# Editing a minibinder against DNA polymerase III subunit chi

The surface covered by this binder was made mostly of loops, with exposed aromatic side chains lying among acidic ones and stretches of accessible backbone. It belonged to DNA polymerase III subunit chi from Paracoccaceae, and the binder was a helical protein of 64 residues. All structures and changes in binding described here were computed from predicted interfaces, not measured.

Target sequence: MGVLRFYHLTRAPVEQTLPKLLRRALDAGMRVQMRCSTAERAAWFDQKLWFGSDDPFLPHGVAGGEHDALQPILLDPEDRLHAGIDCLMCLEGAPVSPEDVAQLDRTFIFFDGHDADALAHARGQWKVLTGAGLGAEYWSEASGRWAMERSVPAADQRA

Starting binder: MSLFNIKNRTKELLELDRKNAYGFVKYRYPGVDDYPKIIKALKKHFPMFSEEELIEILLAVLSE

Structure prediction before any mutation:
Amino acid sequence: MGVLRFYHLTRAPVEQTLPKLLRRALDAGMRVQMRCSTAERAAWFDQKLWFGSDDPFLPHGVAGGEHDALQPILLDPEDRLHAGIDCLMCLEGAPVSPEDVAQLDRTFIFFDGHDADALAHARGQWKVLTGAGLGAEYWSEASGRWAMERSVPAADQRA
Amino acid sequence: MSLFNIKNRTKELLELDRKNAYGFVKYRYPGVDDYPKIIKALKKHFPMFSEEELIEILLAVLSE
Repeated sequence: MGVLRFYHLTRAPVEQTLPKLLRRALDAGMRVQMRCSTAERAAWFDQKLWFGSDDPFLPHGVAGGEHDALQPILLDPEDRLHAGIDCLMCLEGAPVSPEDVAQLDRTFIFFDGHDADALAHARGQWKVLTGAGLGAEYWSEASGRWAMERSVPAADQRA
Repeated sequence: MSLFNIKNRTKELLELDRKNAYGFVKYRYPGVDDYPKIIKALKKHFPMFSEEELIEILLAVLSE
């Protein structure tokens, strides 16, 4: 069973948190889909992921190109799951279904801890996904670094 | 991730690599005129291309 993880963002915007997680997924041999809230946000992340100094190198592109199936990191504003994706990273309230999570090795949901609507939306996602029997991890920087603060095991692992 | 991926790249994958190299130059080095630095960075990340091919990508970005 794959990992479902909620990242509670407080210290930095998501674009500063994503690069290390993206690089780790690529180093593990995974293909990543970044699910974006709108086409405009997908375009913004497309440009932003190239910006930076030396590391990490994050080859990526927005879905709809000729070679989507080959792109290591695929950005998509639509509610779909591309074939061959191992890891789904959901941004800024983008939808995630139990079927998405069940198919994947990793599903990461990022939400802005300073935005009350984002918090409420993430809590709703947590309730729906764990209510469907999925396990989930909640991660934050409350301790001064990223750490798992709580978890719920998948229903089929609760004896 | 290997050297196998670099040496056995299909035509379709090389087309994607070229598109990604274009995005890399365009958005990482906007307005930068240190072309040897840009080519060095391109060689590091896109070793499947010759220096001539990387120069062509840089020139395409500059011609926008």

At the start, the binder's first helix made most of the contacts. Its E12, L13, E15 and L16 lay along the target stretch from E66 to Q71. Its N20, F24 and Y27 met target W50, and its R28 reached the target loop from G52 to D54. Binder H45, in the second helix, and F46, in the following loop, rested on target F57. Each mutant was made from the best design so far, called the baseline, and every edit refers to a binder position.

1. L3R and N20H, binder against the target: a large predicted improvement on the starting design. In the first helix, H20 kept the asparagine's packing on target W50 and hydrogen bond to Q71, while adding contact with target P59 and a hydrogen bond to the H60 backbone. Loop position 3 had no stable partner before or after, and binder R28 lost its salt bridge to target D54. A ring that both packs and hydrogen-bonds plausibly suited this site, although neither edit was tested alone. Both were carried forward.

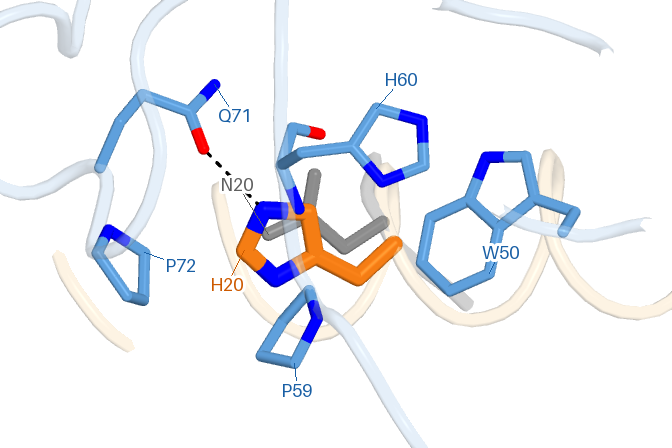
N20H, with the old side chain in gray, the new one in orange, and target W50, P59, H60 and Q71 in blue. In every panel, a dashed line is a polar contact in that particular model; some don't hold up in repeat predictions, and the text doesn't count them.

2. With F24D and F46L, the binder was expected to bind far less tightly. Both phenylalanines had rested on target F57, and F24 also on target W50. The mutant could not be placed reliably, but putting a charge into this aromatic cluster while removing two rings was probably costly.

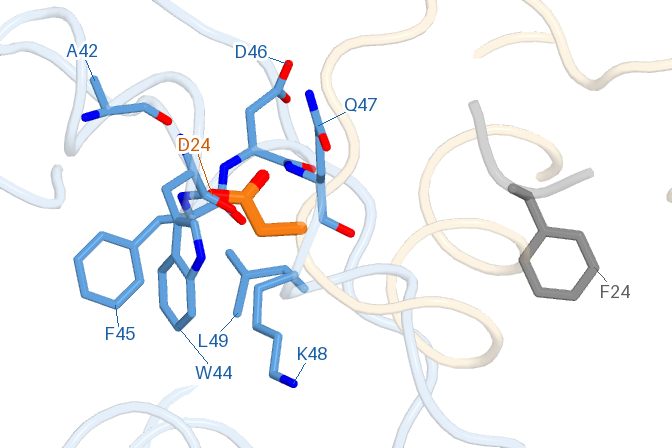
F24D overlaid on the earlier design's pose, with target residues including W44, F45, Q47 and L49.

3. Provided L16Q and F46I were present, the binder's hold was predicted to loosen sharply. In the first helix, L16 had nestled against target H67, L70 and Q71, while binder F46 had met target F57. No trustworthy pose emerged. A polar amide and a branched aliphatic side chain may have disturbed these separate packing sites.

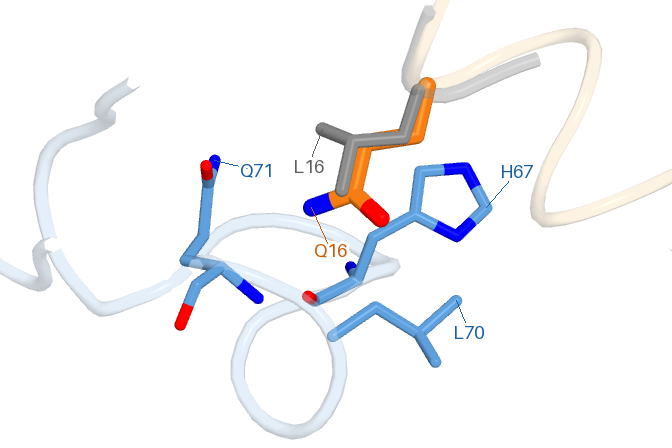
L16Q overlaid on the earlier design's pose, with target H67, L70 and Q71.

4. L13N and R28F gave a large predicted regression from the baseline. Binder L13 had only grazed target L70, whereas R28 had hydrogen-bonded to the backbone of target D55. A phenylalanine side chain cannot donate that bond, but without a dependable pose the explanation remained tentative.

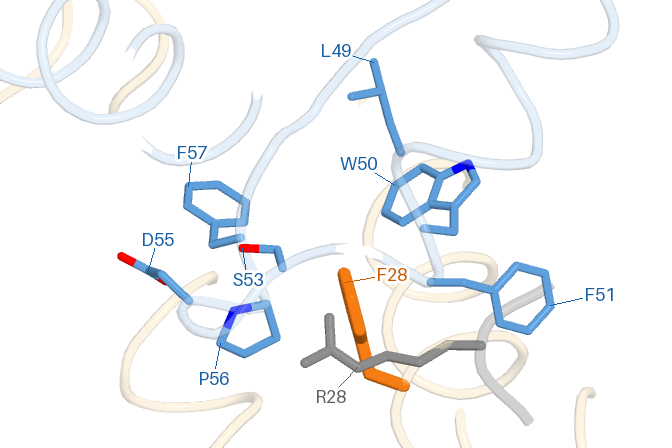
R28F with target W50, S53, D55 and F57.

5. With E12L and R28E, the binder was expected to bind less tightly. Where E12 had touched target H67, L12 packed against target E66, H67 and L70. E28, however, lost the bond to target D55 and merely brushed W50, F51 and G52. Placing a carboxylate near an acidic loop may have outweighed the added packing.

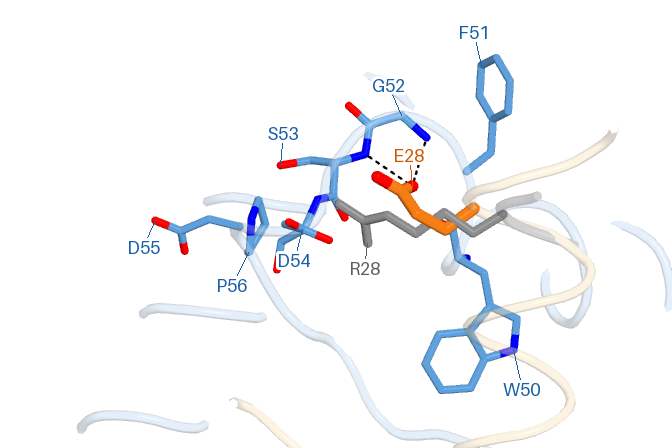
R28E with the target stretch from W50 to P56.

6. Provided S2N and H45N were present, the binder's hold was predicted to tighten. N45 kept the histidine's packing on target F57 and added a hydrogen bond to its backbone, while loop residue N2 came only into glancing contact with target G29. Elsewhere, binder H20 traded target W50 for F57, and binder R28 gained a bond to the backbone of target L49. The small amide may have allowed a better seating, though its effect was not isolated. Both edits joined the baseline.

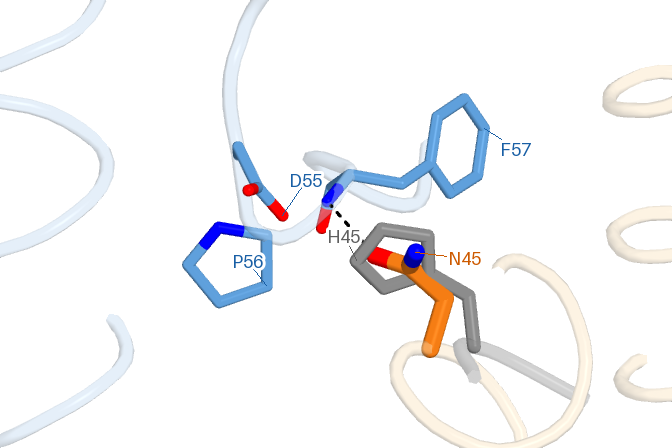
H45N with target D55, P56 and F57.

7. L13E and Y27H, set against the new baseline: a predicted regression. In the first helix, Y27 had covered target W50 and F51. H27 kept W50 and hydrogen-bonded to target Q47, but left F51. Binder R28 also lost its bond to target L49, and firmer contact between E13 and target L70 apparently did not compensate.

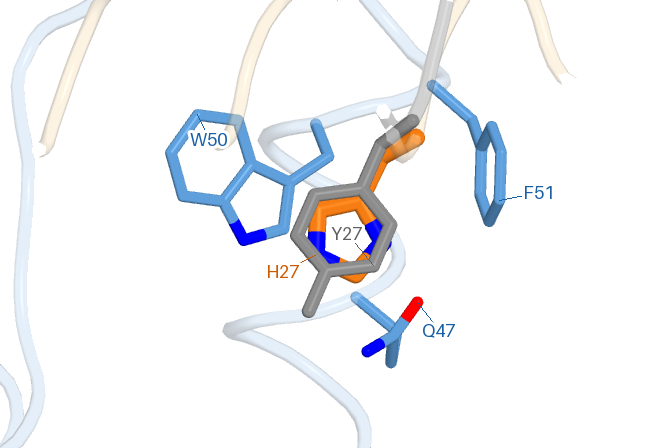
Y27H with target Q47, W50 and F51.

8. With K19E and Y27H, weaker binding was expected. K19, also in the first helix, had formed a salt bridge with target E66 and leaned on H67. E19 instead put two negative charges close together. H27 again exchanged target F51 for Q47, so either edit could have contributed.

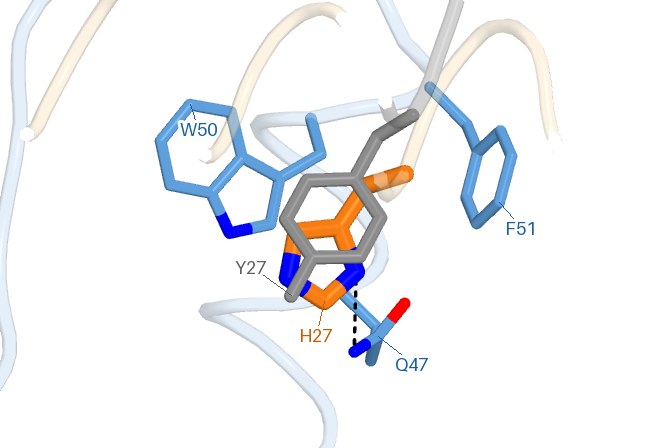
Y27H beside target Q47, W50 and F51.

9. When Y27H and E56K were present, the modelled hold loosened. Position 56, in the third helix, had no lasting target contact with either side chain. H27 made the same exchange as before, making it the likelier cause, although a longer-range effect of the charge reversal could not be excluded.

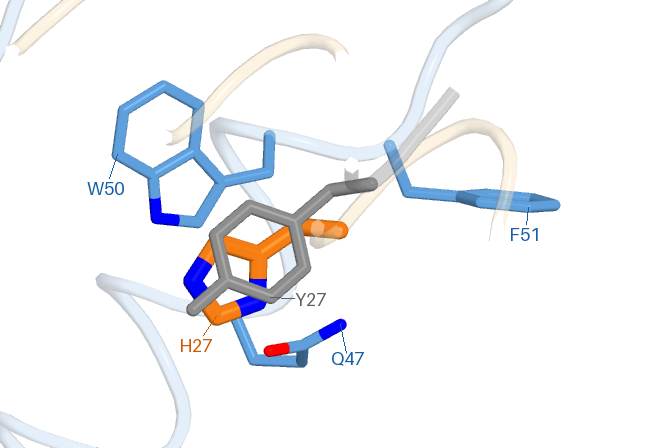
Target Q47, W50 and F51 around the Y27H edit.

10. E15D and Y27H produced a predicted regression. D15 stayed near the like charge of target E66, though it gained packing and a hydrogen bond with target H67. In all four mutants containing H27, that position lost target F51 and binder R28 lost its bond to target L49. This suggested that the larger tyrosine ring both covered the aromatic patch and helped position its neighbour.

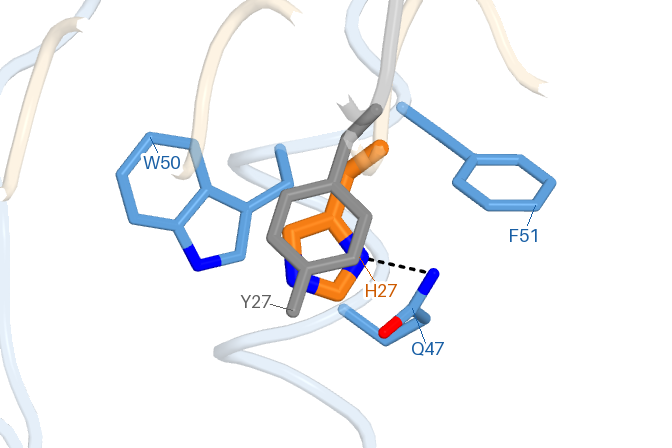
A close view of Y27H with target Q47, W50 and F51.

11. With H20F and R28F, the binder was expected to bind far less tightly. In the baseline, R28 hydrogen-bonded to the backbone of target L49, W50, G52 and D54 and formed a salt bridge with D54. F28 offered only packing, against target W50, P56 and F57. F20 likewise packed but lost the bonds to target H60 and Q71. Nonpolar contact seemed a poor substitute for these polar interactions.

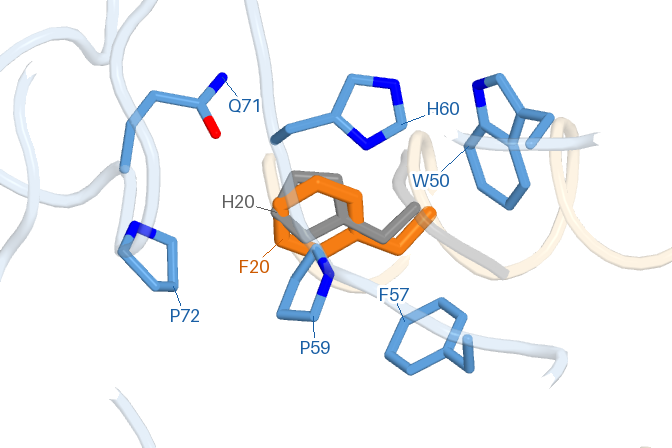
H20F with target F57, P59, H60 and Q71.

12. Provided K19R and H20Y were present, the hold was predicted to loosen. R19 preserved the lysine's contacts with target E66 and H67. Y20 still bonded to target Q71, but packed against H60 without the backbone hydrogen bond. That loss, or the bulkier ring, may have accounted for the decline.

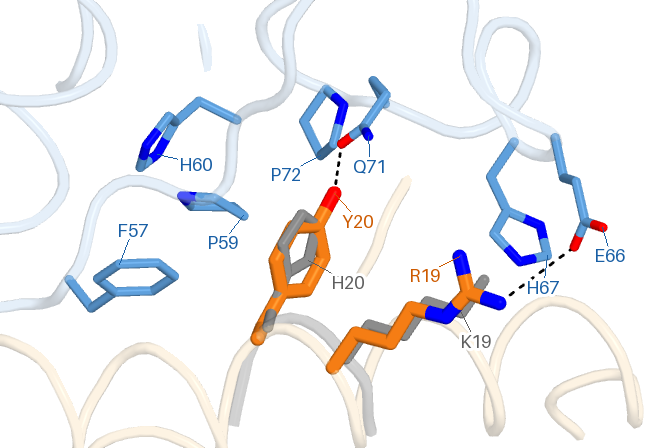
H20Y and K19R with target P59, H60, E66, H67 and Q71.

13. Y27D and N45W, binder against the target: a large predicted regression. The edits removed the ring covering target W50 and F51 and put a bulky indole where asparagine had bonded to target F57. Lost packing and crowding were both plausible, but the complex was too uncertain to show new contacts.

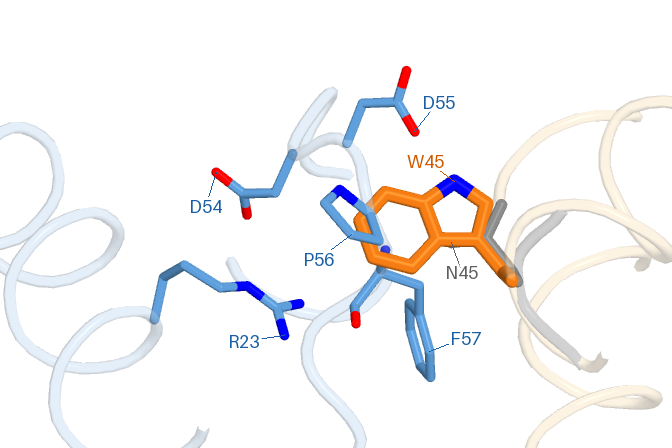
N45W overlaid on the earlier design's pose, with target D54, D55, P56 and F57.

14. With L16Q and H20M, much weaker binding was expected, and no reliable arrangement was found. Methionine could not reproduce the histidine's hydrogen bonds to target H60 and Q71, and glutamine brought polarity to the leucine's site beside target L70. Both mutants containing L16Q fared badly, but each carried a second interface edit.

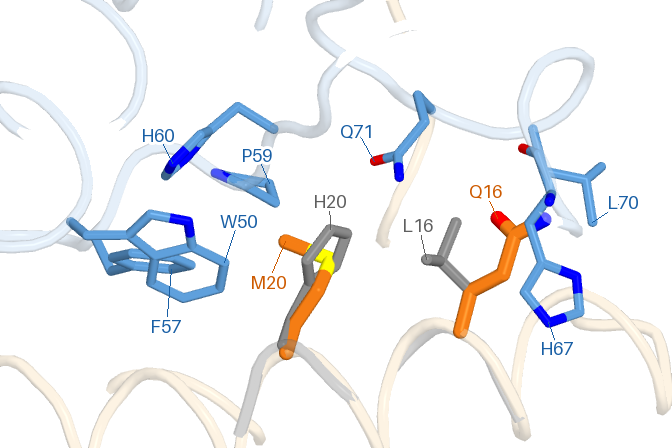
H20M and L16Q overlaid on the earlier design's pose, with target H60, H67, L70 and Q71.

15. Once R28Y and K44R were present, the modelled hold loosened greatly. In the second helix, R44 retained the lysine's packing and salt bridge with target D55. Y28 packed along the target loop and bonded to the backbone of W50 and S53, but lacked the salt bridge to D54. Binder N45 also lost its hydrogen bond. A neutral hydroxyl probably could not replace arginine's charged group of donors.

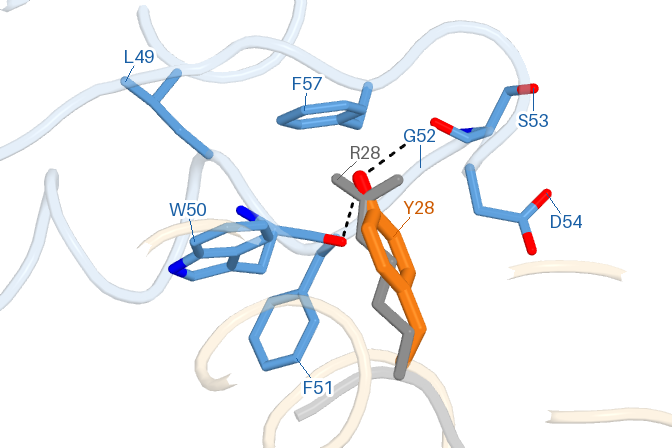
R28Y with target W50, G52, S53, D54 and F57.

16. F24Y and Y27L amounted to a predicted step back from the baseline. Y24 still met target F57, and L27 still met target W50 and F51. With the partners unchanged, the contacts did not explain the result.

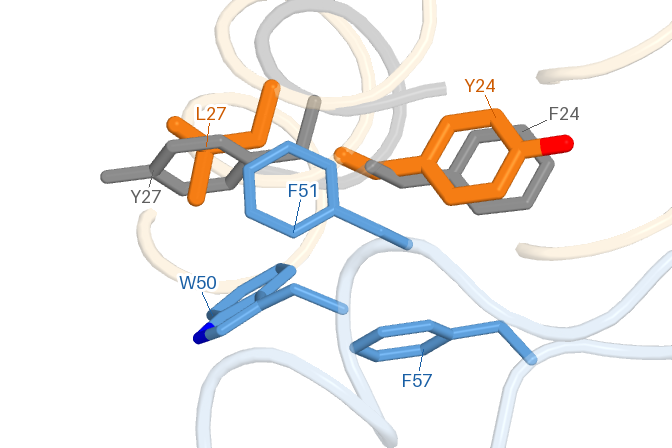
Y27L and F24Y with target W50, F51 and F57.

17. With K44E and F46M, the binder was expected to bind far less tightly. E44 lost the salt bridge and packing with target D55, while M46 stayed against target F57. Binder Y27 also slipped off target F51. Repulsion from the acidic loop was a reasonable explanation, although the loss of the ring at position 46 may have mattered too.

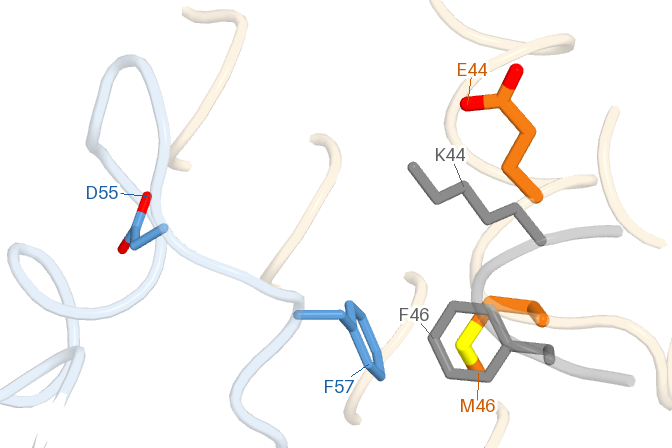
F46M and K44E with target D55 and F57.

18. Provided N2D and R28Y were present, the hold was predicted to weaken sharply. D2 gave up only a faint contact with target G29. Y28 rested on target W50 and F57 with none of arginine's polar bonds, and binder H20 lost its bond to target H60. Those missing bonds seemed the more likely cause.

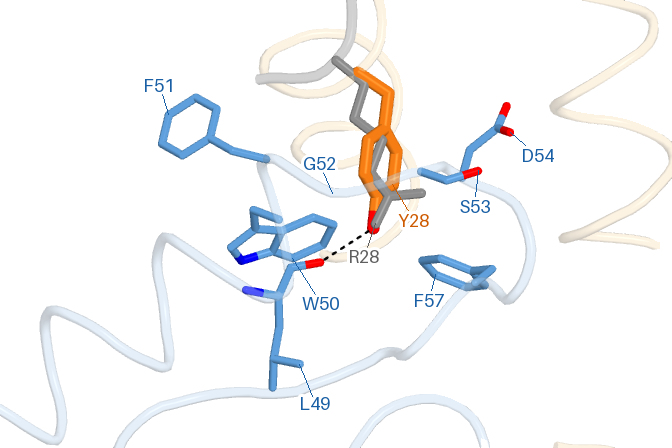
R28Y with target L49, W50, G52, D54 and F57.

19. R3K and R28L, binder against the target: a large predicted regression. In this baseline, R3 packed against target R31 and formed a salt bridge with target D86, whereas K3 found no stable partner despite its equal charge. L28 touched only target W50. The loss of either arginine could have contributed.

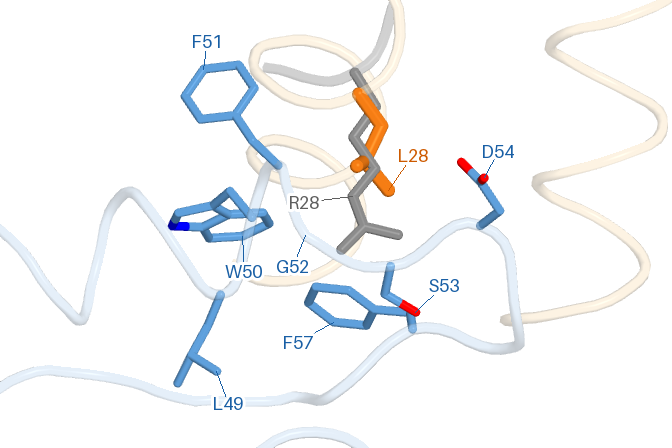
R28L with target W50, G52, D54 and F57.

The best design overall was mutant 6, which carried S2N, L3R, N20H and H45N. It was predicted to bind far better than the starting design, and its interface was modelled with confidence.

Final binder: MNRFNIKNRTKELLELDRKHAYGFVKYRYPGVDDYPKIIKALKKNFPMFSEEELIEILLAVLSE

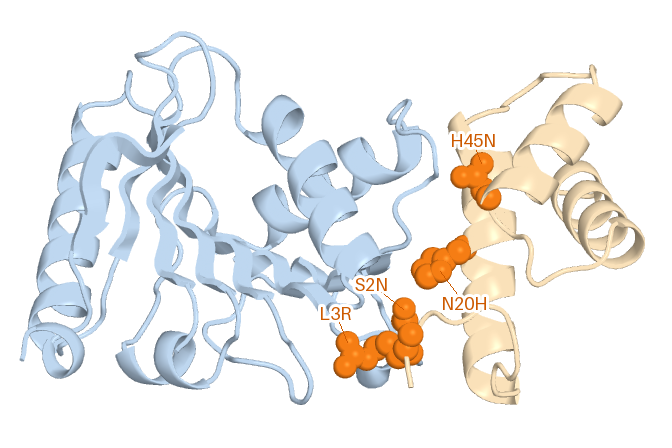
The final complex, with the target in pale blue, the binder in pale orange and the side chains that differ from the start as orange spheres.

Taken together, the predictions favored hydrophobic packing combined with hydrogen bonds to the target's backbone, although paired edits left each position's role an inference. The backbone bonds came from arginine at binder position 28, reaching target L49 to D54, histidine at 20, reaching target H60, and asparagine at 45, reaching target F57. The preferred packing placed binder Y27 over target W50 and F51, binder F24 and F46 against target F57, and binder L16 beside target L70. Around these, binder R3, K19 and K44 supplied positive partners for target D86, E66 and D55, respectively. The predictions argued against acidic side chains facing the acidic loops or aromatic patch, against smaller side chains at 27, and against trading the hydrogen bonds at 20 and 28 for hydrophobic bulk.